A nanobody against the hydrogenase maturation peptidase HycI

The target is HycI, a hydrogenase maturation peptidase from an unclassified member of Candidatus Omnitrophota, and the sequence here may be just one domain of it. The site combines two helical stretches with a neighbouring loop, and it mixes hydrophobic side chains with charged ones.

The target sequence is: MSNLLTAEIDDLLKPAAALTVIICVGNTLRSDDGVGPYIASYLSNSKLLAVIDAGYNPENFIGEAAGLKPGRIVIIDAADFGGKAGEVKVINEGDIPGASLSTHAIPLKVIYHILKEDTASEIKFIGIQPKEVRHGECLSPEVRAAADKIITKIKKEFTDA

The binder, a nanobody of 125 residues, starts as: QVQLVETGGGLVQAGGSLRLSCAASGRGTSISLDAWFRQAPGTEREFVALILRKDGTFYADSVKGRFVISRDNDKNMAYLQMNSLKSEDTAIYYCGALGKQKSKGKGEPSFLLYWGQGTQVTVSS

A model of the two together, with the target as the first chain:
């Protein structure tokens, strides 16, 4: 498969003038819902990048993210937007899933609203279309390939000094 | 510290109603949201409903249209009105609150999710 990241997504995954915070969200015990933590596990912080592995409790990291005073916060998680498995899309505020993938987490739409209230940051949501979100610890090949492209892009762009 | 105490649980017949209450107390913490979660034996705790401080309510699909969350900011109370109860609603219900706490130093604000001890709801067929 030769799906390329869109220009909009590429822009979010390279340095800006101010700090970018990436919040990776997901549940590693729920197949493709583990894509956020998978991405976080391959990334390191740099001068212009802070990566937060929030797991399925992003509410616990709102204070950390806000306290870094970033220009931009990018939330990465699995999201069902009707795409093909492994498709990556910037999700508009109105389309952020309410509680579709995990029964334990405070809905990401709520996290988005709290971050908007507590920061001056630009807030963007990158969704990765899952294939499966049942019990299981492995990403599907399509979702893993998408995650690996994101990891590679971030590593290239933020560690290239 | 925020302390949460649930009341209103009990035994009710299917089709009946219950109203759960959650009293919050504590200093130095503003509440950003109140939430209800539940846990049946042998299952993971699941989200039921939440309400934001300003406005906005969110419900799990399994309870939408049957449960109503509300709050009284003056009394620091959150409520869950449960209607048309089913045997599948049998669980321990926990209230939760996301508190925003000012740092004593020049640090970032703290956000913590606090939990009550739970109240049993049993729906008999």

Numbering runs sequentially along each chain, not by an antibody scheme. All the structures and binding outcomes here are computed predictions, and none is measured.

At the start, the binder's framework Phe47 rests on target Pro107. In CDR2, Leu50 lies against target Val110, and Phe58 against target Lys109 and Val110. In CDR3, Phe111 covers target Ile62, Gly63 and Ile114, Leu113 meets target Glu59 and Ile106, and Lys100 forms a salt bridge with target Asp118. This design is our first running best. Each candidate makes substitutions in the running best and is compared with it, and only one that ranks higher is carried forward.

We begin in CDR2, changing lysine 54 to histidine and phenylalanine 58 to glutamine. The candidate ranks lower, with no dependable binding pose. The lysine only grazes target Glu117, whereas the ring lies on target Lys109 and Val110. Losing the ring is the likelier cause, though the pair cannot be separated here.

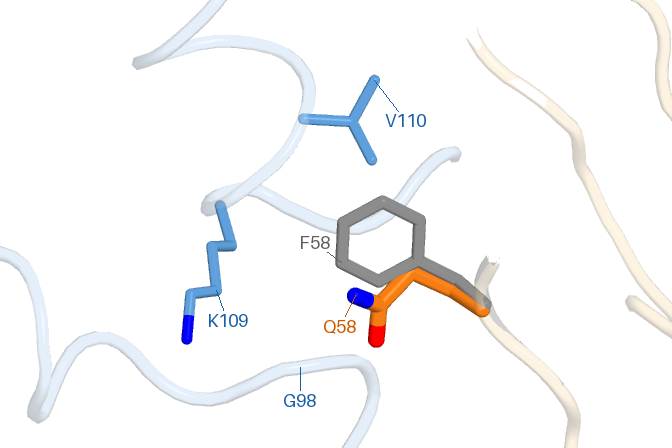
Phenylalanine 58 to glutamine, overlaid on the earlier pose near target Gly98, Lys109 and Val110, with the old side chain gray, the new one orange and target residues blue. Only one of the repeated predictions is pictured each time, with dashes for its possible hydrogen bonds; some don't hold up in repeat predictions, and the text doesn't count them.

Next comes phenylalanine 58 to glycine, alone. It ranks lower, again without a reliable pose. Glycine leaves nothing to cover target Val110 or the hydrocarbon stem of target Lys109, which suggests that this packing helps anchor the binder.

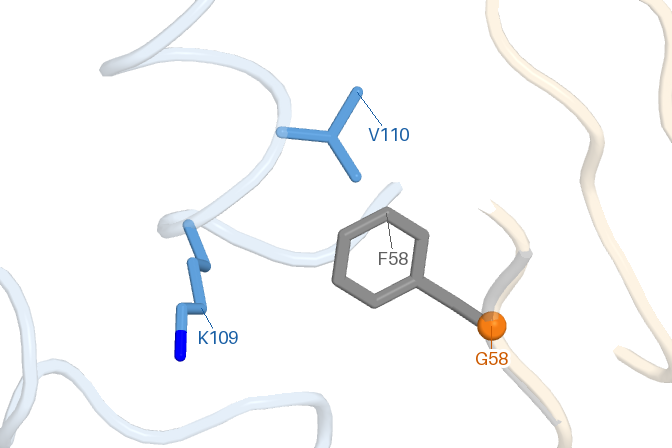
Phenylalanine 58 to glycine, overlaid on the earlier pose beside target Lys109 and Val110.

With phenylalanine 58 to tyrosine, the ranking is about the same. The ring keeps its place on target Lys109 and Val110 and adds a hydrogen bond to target His113. An extra hydrogen bond need not help, since its partners could otherwise bond to water. The phenylalanine stays.

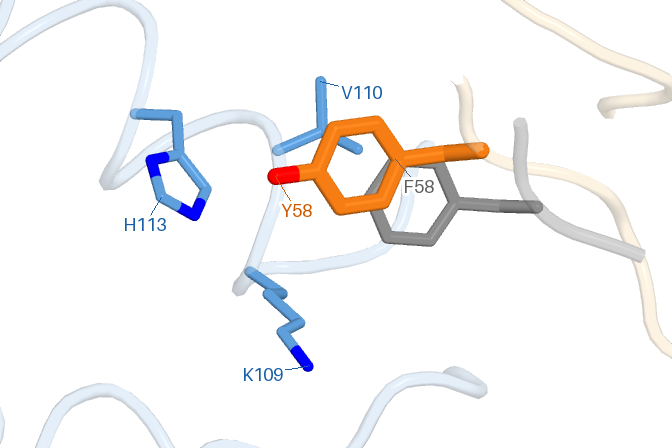
Phenylalanine 58 to tyrosine, with target Lys109, Val110 and His113.

Changing leucine 50 to glutamine gives a candidate that ranks lower. The leucine sits against target Val110, and with glutamine no convincing pose emerges. A polar amide is probably a poor partner for that hydrophobic surface.

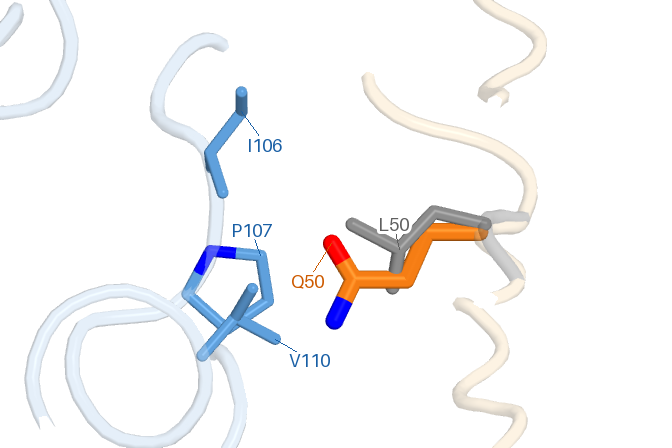
Leucine 50 to glutamine, overlaid on the earlier pose near target Ile106, Pro107 and Val110.

In CDR3, proline 109 to tyrosine ranks higher. The proline hardly reaches target Gly63, but the tyrosine lies across target Gly63 and Ala66 and hydrogen-bonds to target Asp118. Such small residues leave room on a helix for a flat ring, which plausibly explains the gain. Binder Lys106 also comes against target Glu64, while binder Leu113 leaves target Ile106. This becomes the running best.

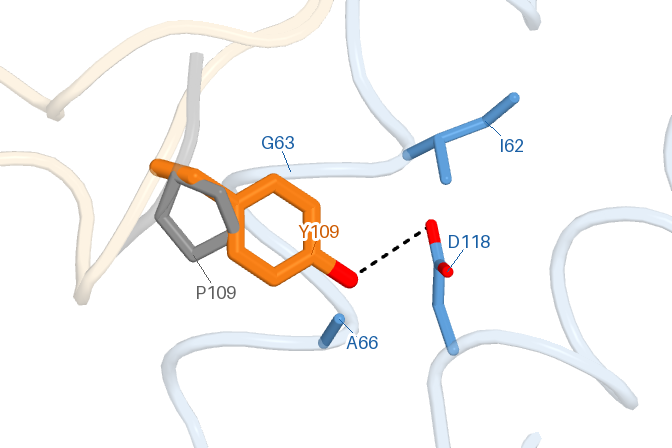
Proline 109 to tyrosine, with target Ile62, Gly63, Ala66 and Asp118.

Now take leucine 98 to isoleucine, also in CDR3. The result ranks lower. The side chain trades its contact with target Glu59 for one with target Ile106. Binder Phe58 gains target His113, but binder Lys106 slips off target Glu64. These side chains are the same size, so shape seems to matter.

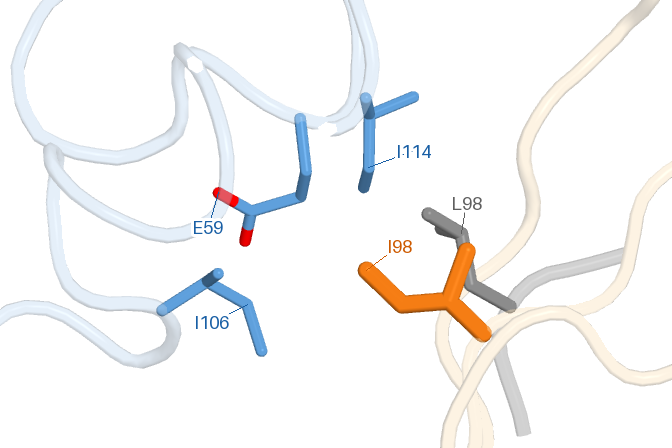
Leucine 98 to isoleucine, with target Glu59, Ile106 and Ile114.

Leucine 98 to proline also ranks lower. The proline finds no lasting contact, and the pose moves. Binder Phe58 again picks up target His113, but binder Lys100 loses its salt bridge to target Asp118 and binder Lys106 leaves target Glu64. Proline's short reach and constrained backbone may both contribute.

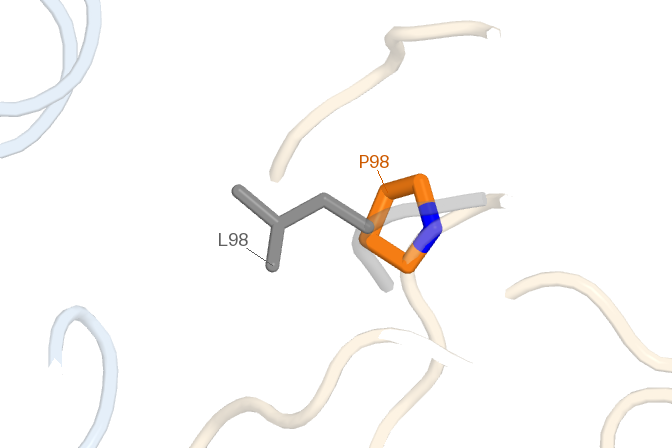
Leucine 98 to proline, with the old binder overlaid on the new pose and no target residue near enough to draw.

Pairing leucine 98 to phenylalanine with serine 110 to isoleucine, we get a candidate that ranks lower. The ring meets target Ile62 instead of Glu59, and binder position 110 stays clear of the target. Binder Leu33 gains target Ile114 and binder Glu44 hydrogen-bonds to target His104, yet binder Lys106 again lets go of target Glu64. The second substitution clouds the cause, but every replacement for Leu98 gives up target Glu59, hinting that leucine's fit is specific.

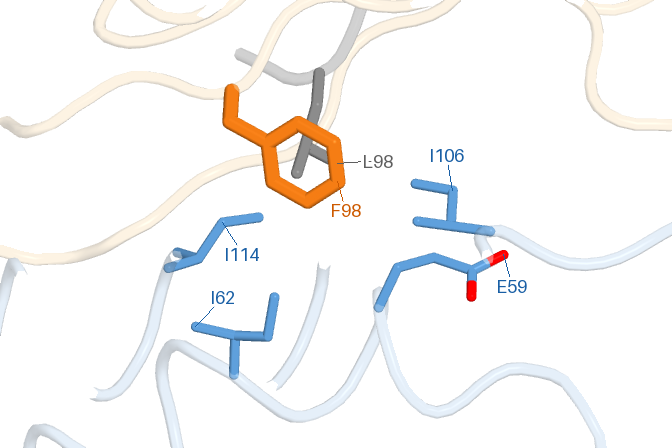
Leucine 98 to phenylalanine, with target Glu59, Ile62, Ile106 and Ile114.

Threonine 29 to isoleucine, in CDR1, together with glutamate 108 to leucine, in CDR3, leaves the ranking about level. Position 29 makes no persistent contact either way. The glutamate's salt bridge to target Lys69 gives way to a light touch on target Gly63 and Gly67. Meanwhile binder Glu44 pairs with target Arg30 and rests on target Thr103, so losses and gains may cancel. Neither substitution is kept.

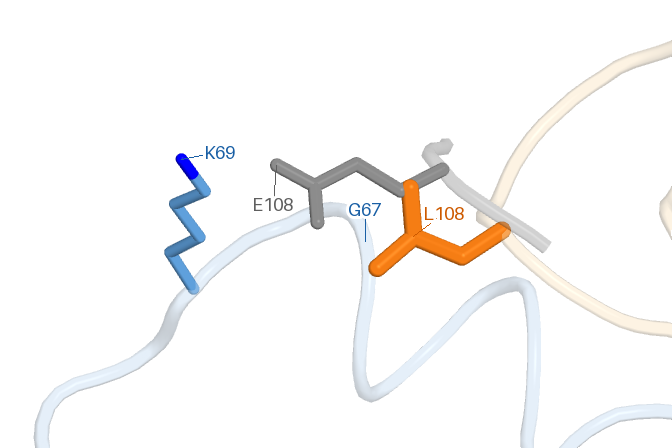
Glutamate 108 to leucine, with target Gly67 and Lys69.

For glycine 107 to aspartate, the rank is essentially unchanged. The glycine brushes target Gly67, while the aspartate holds no contact. Binder Glu44 gains the salt bridge to target Arg30, as binder Lys106 leaves target Glu64 and binder Phe111 leaves target Gly63. So losing the Lys106 contact does not always lower the rank. The glycine stays.

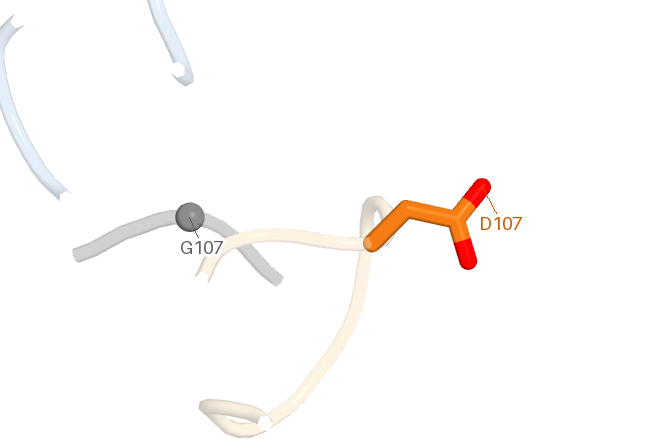
Glycine 107 to aspartate, with the old binder overlaid on the new pose and no target residue within drawing range.

The next candidate combines glycine 56 to lysine with phenylalanine 111 to tyrosine, and it ranks higher. The lysine reaches from CDR2 to target His113, where glycine had no regular contact. The tyrosine gives up target Gly63 but keeps the ring on target Ile62 and Ile114, and it hydrogen-bonds to target Asp118. Binder Leu113 also regains target Ile106. Either substitution could be responsible, and both enter the running best.

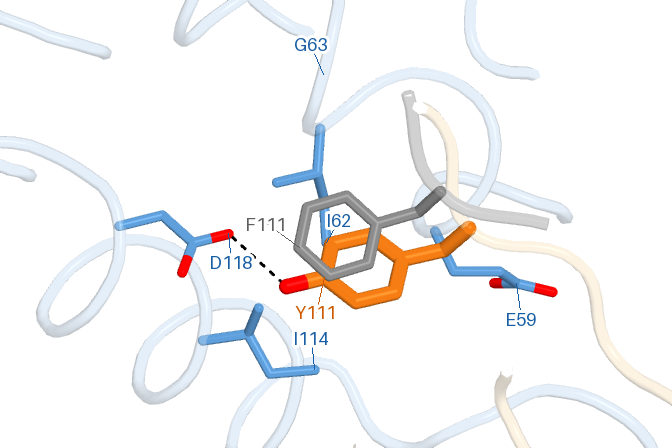
Phenylalanine 111 to tyrosine, with target Glu59, Ile62, Gly63, Ile114 and Asp118.

With leucine 33 to phenylalanine and phenylalanine 58 to isoleucine, the design ranks lower. In CDR1, a faint touch on target Val110 and Ile114 becomes firm contact with target Ile106 and Ile114. Binder Leu52 gains target Glu117, and binder Arg53 pairs with target Asp118. Isoleucine 58, however, lies on target Lys109 and His113 and no longer on Val110. That loss fits the earlier evidence for a ring there, though the new bulk at position 33 may share the blame.

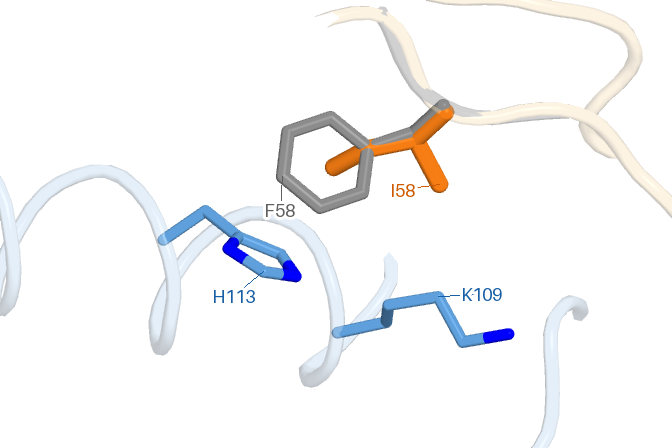
Phenylalanine 58 to isoleucine, with the old binder overlaid on the new pose, beside target Lys109 and His113.

Glycine 99 to valine plus lysine 100 to arginine ranks about the same. Position 99 stays off the target. By now binder Lys100 only skims target Asp118, and arginine does no more. The running best stands.

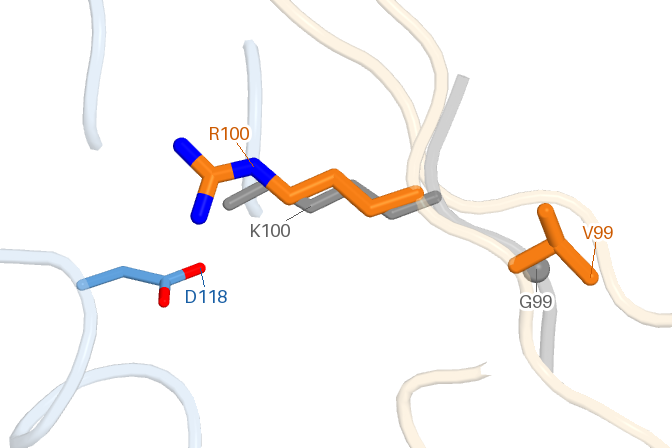
Lysine 100 to arginine and glycine 99 to valine, with target Asp118.

When we change leucine 50 to valine and tyrosine 111 to lysine, the candidate ranks lower. The valine still meets target Val110. The lysine keeps target Ile62 and forms a salt bridge with target Asp118, but loses target Ile114. The pose moves, and binder Tyr109 loses both target Gly63 and its hydrogen bond to Asp118. A charge pair seems a poor exchange for the ring, although the shorter valine may also matter.

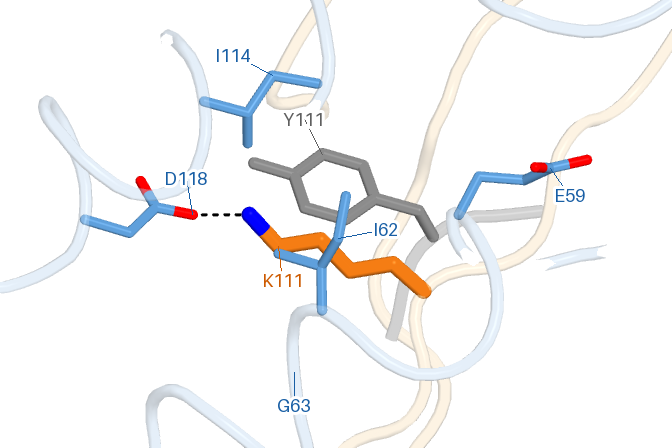
Tyrosine 111 to lysine, with target Glu59, Ile62, Gly63, Ile114 and Asp118.

Back in CDR1, threonine 29 to valine with serine 32 to lysine ranks higher. Neither original residue has a steady contact, nor does the valine. The lysine, though, lays its stem on target Ile114 and forms salt bridges with target Glu117 and Asp118. This match to a hydrophobic spot beside an acidic edge is the likely source of the gain, and here both tyrosines are retained. Both substitutions are carried forward.

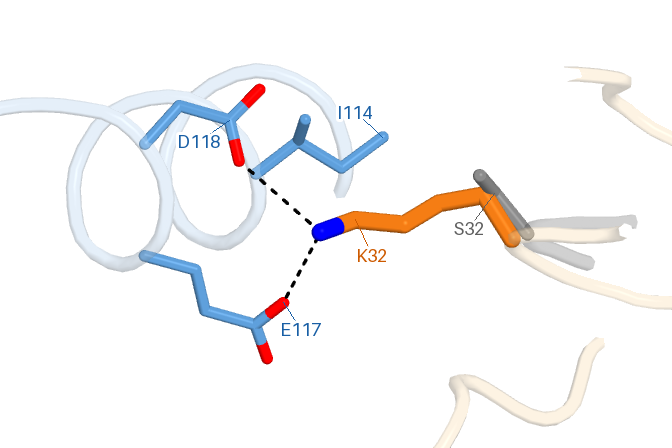
Serine 32 to lysine, with target Ile114, Glu117 and Asp118.

Another candidate takes lysine 32 to histidine, lysine 106 to tyrosine and tyrosine 111 to serine. It ranks lower. The histidine keeps target Ile114 but drops the salt bridges. Position 106 goes from a salt bridge with target Glu64 to a glancing contact. The serine hydrogen-bonds to the backbone of target Glu59 but abandons target Ile62, Ile114 and Asp118, and binder Tyr109 comes off target Ala66. With so much lost together, no single cause can be picked out.

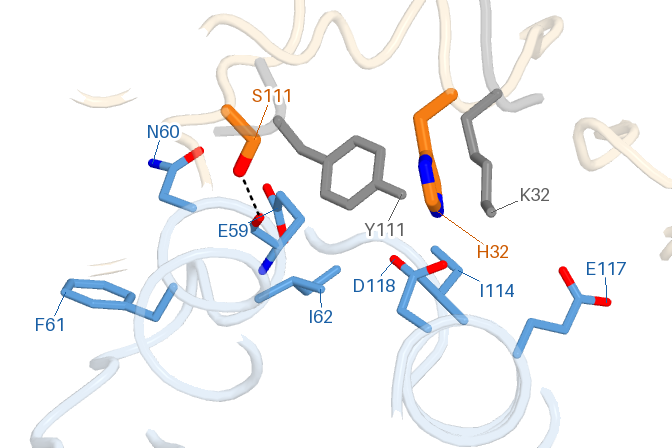
Tyrosine 111 to serine and lysine 32 to histidine, with target Glu59, Asn60, Phe61, Ile62, Ile114, Glu117 and Asp118.

Changing glycine 28 to threonine, aspartate 55 to glycine and leucine 112 to lysine yields a design that ranks higher. None of these positions holds a contact with the target before or after, so the contacts do not explain the result. All three substitutions join the running best.

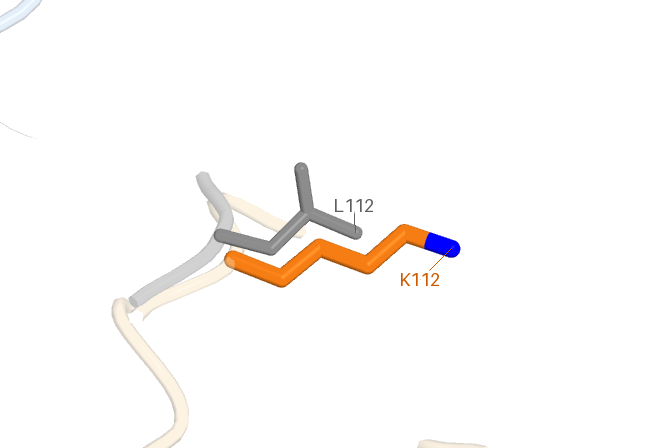
Leucine 112 to lysine, with no target residue close enough to show.

That candidate is the best overall. It ranks far higher than the start, and its interface is predicted with confidence.

Its sequence is: QVQLVETGGGLVQAGGSLRLSCAASGRTVSIKLDAWFRQAPGTEREFVALILRKGKTFYADSVKGRFVISRDNDKNMAYLQMNSLKSEDTAIYYCGALGKQKSKGKGEYSYKLYWGQGTQVTVSS

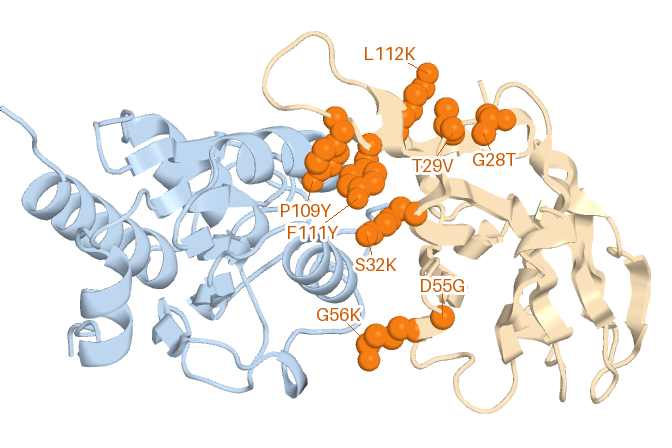
The final complex, with the target pale blue, the binder pale orange and the side chains that differ from the start as orange spheres.

So what does this target want? The predictions favor a hydrophobic centre. That means an aromatic ring at binder position 58, over target Lys109, Val110 and His113, a nonpolar leucine at binder position 50 against target Val110, and leucine at binder position 98 against target Glu59 and Ile106. The framework supports these, with Phe47 on target Pro107 and with Phe37 and Trp115 on target Ala105, although none of those is varied here.

Around that centre, the predictions favor side chains that both pack and make a polar contact. Binder Tyr109 covers target Gly63 and Ala66, binder Tyr111 covers target Ile62 and Ile114, and both hydrogen-bond to target Asp118. Binder Lys32 answers the acidic Glu117 and Asp118 of the target, and binder Lys106 answers its Glu64, while binder Lys56 rests on target His113. The evidence for positions 32, 56, 106 and 111 comes only from combined substitutions.

For predicted binding, avoid removing the ring at binder position 58 or 111, putting a polar amide at 50, reshaping the leucine at 98, or giving up the positive charges that face the acidic edge. On this surface, new contacts appear most useful when the existing packing survives.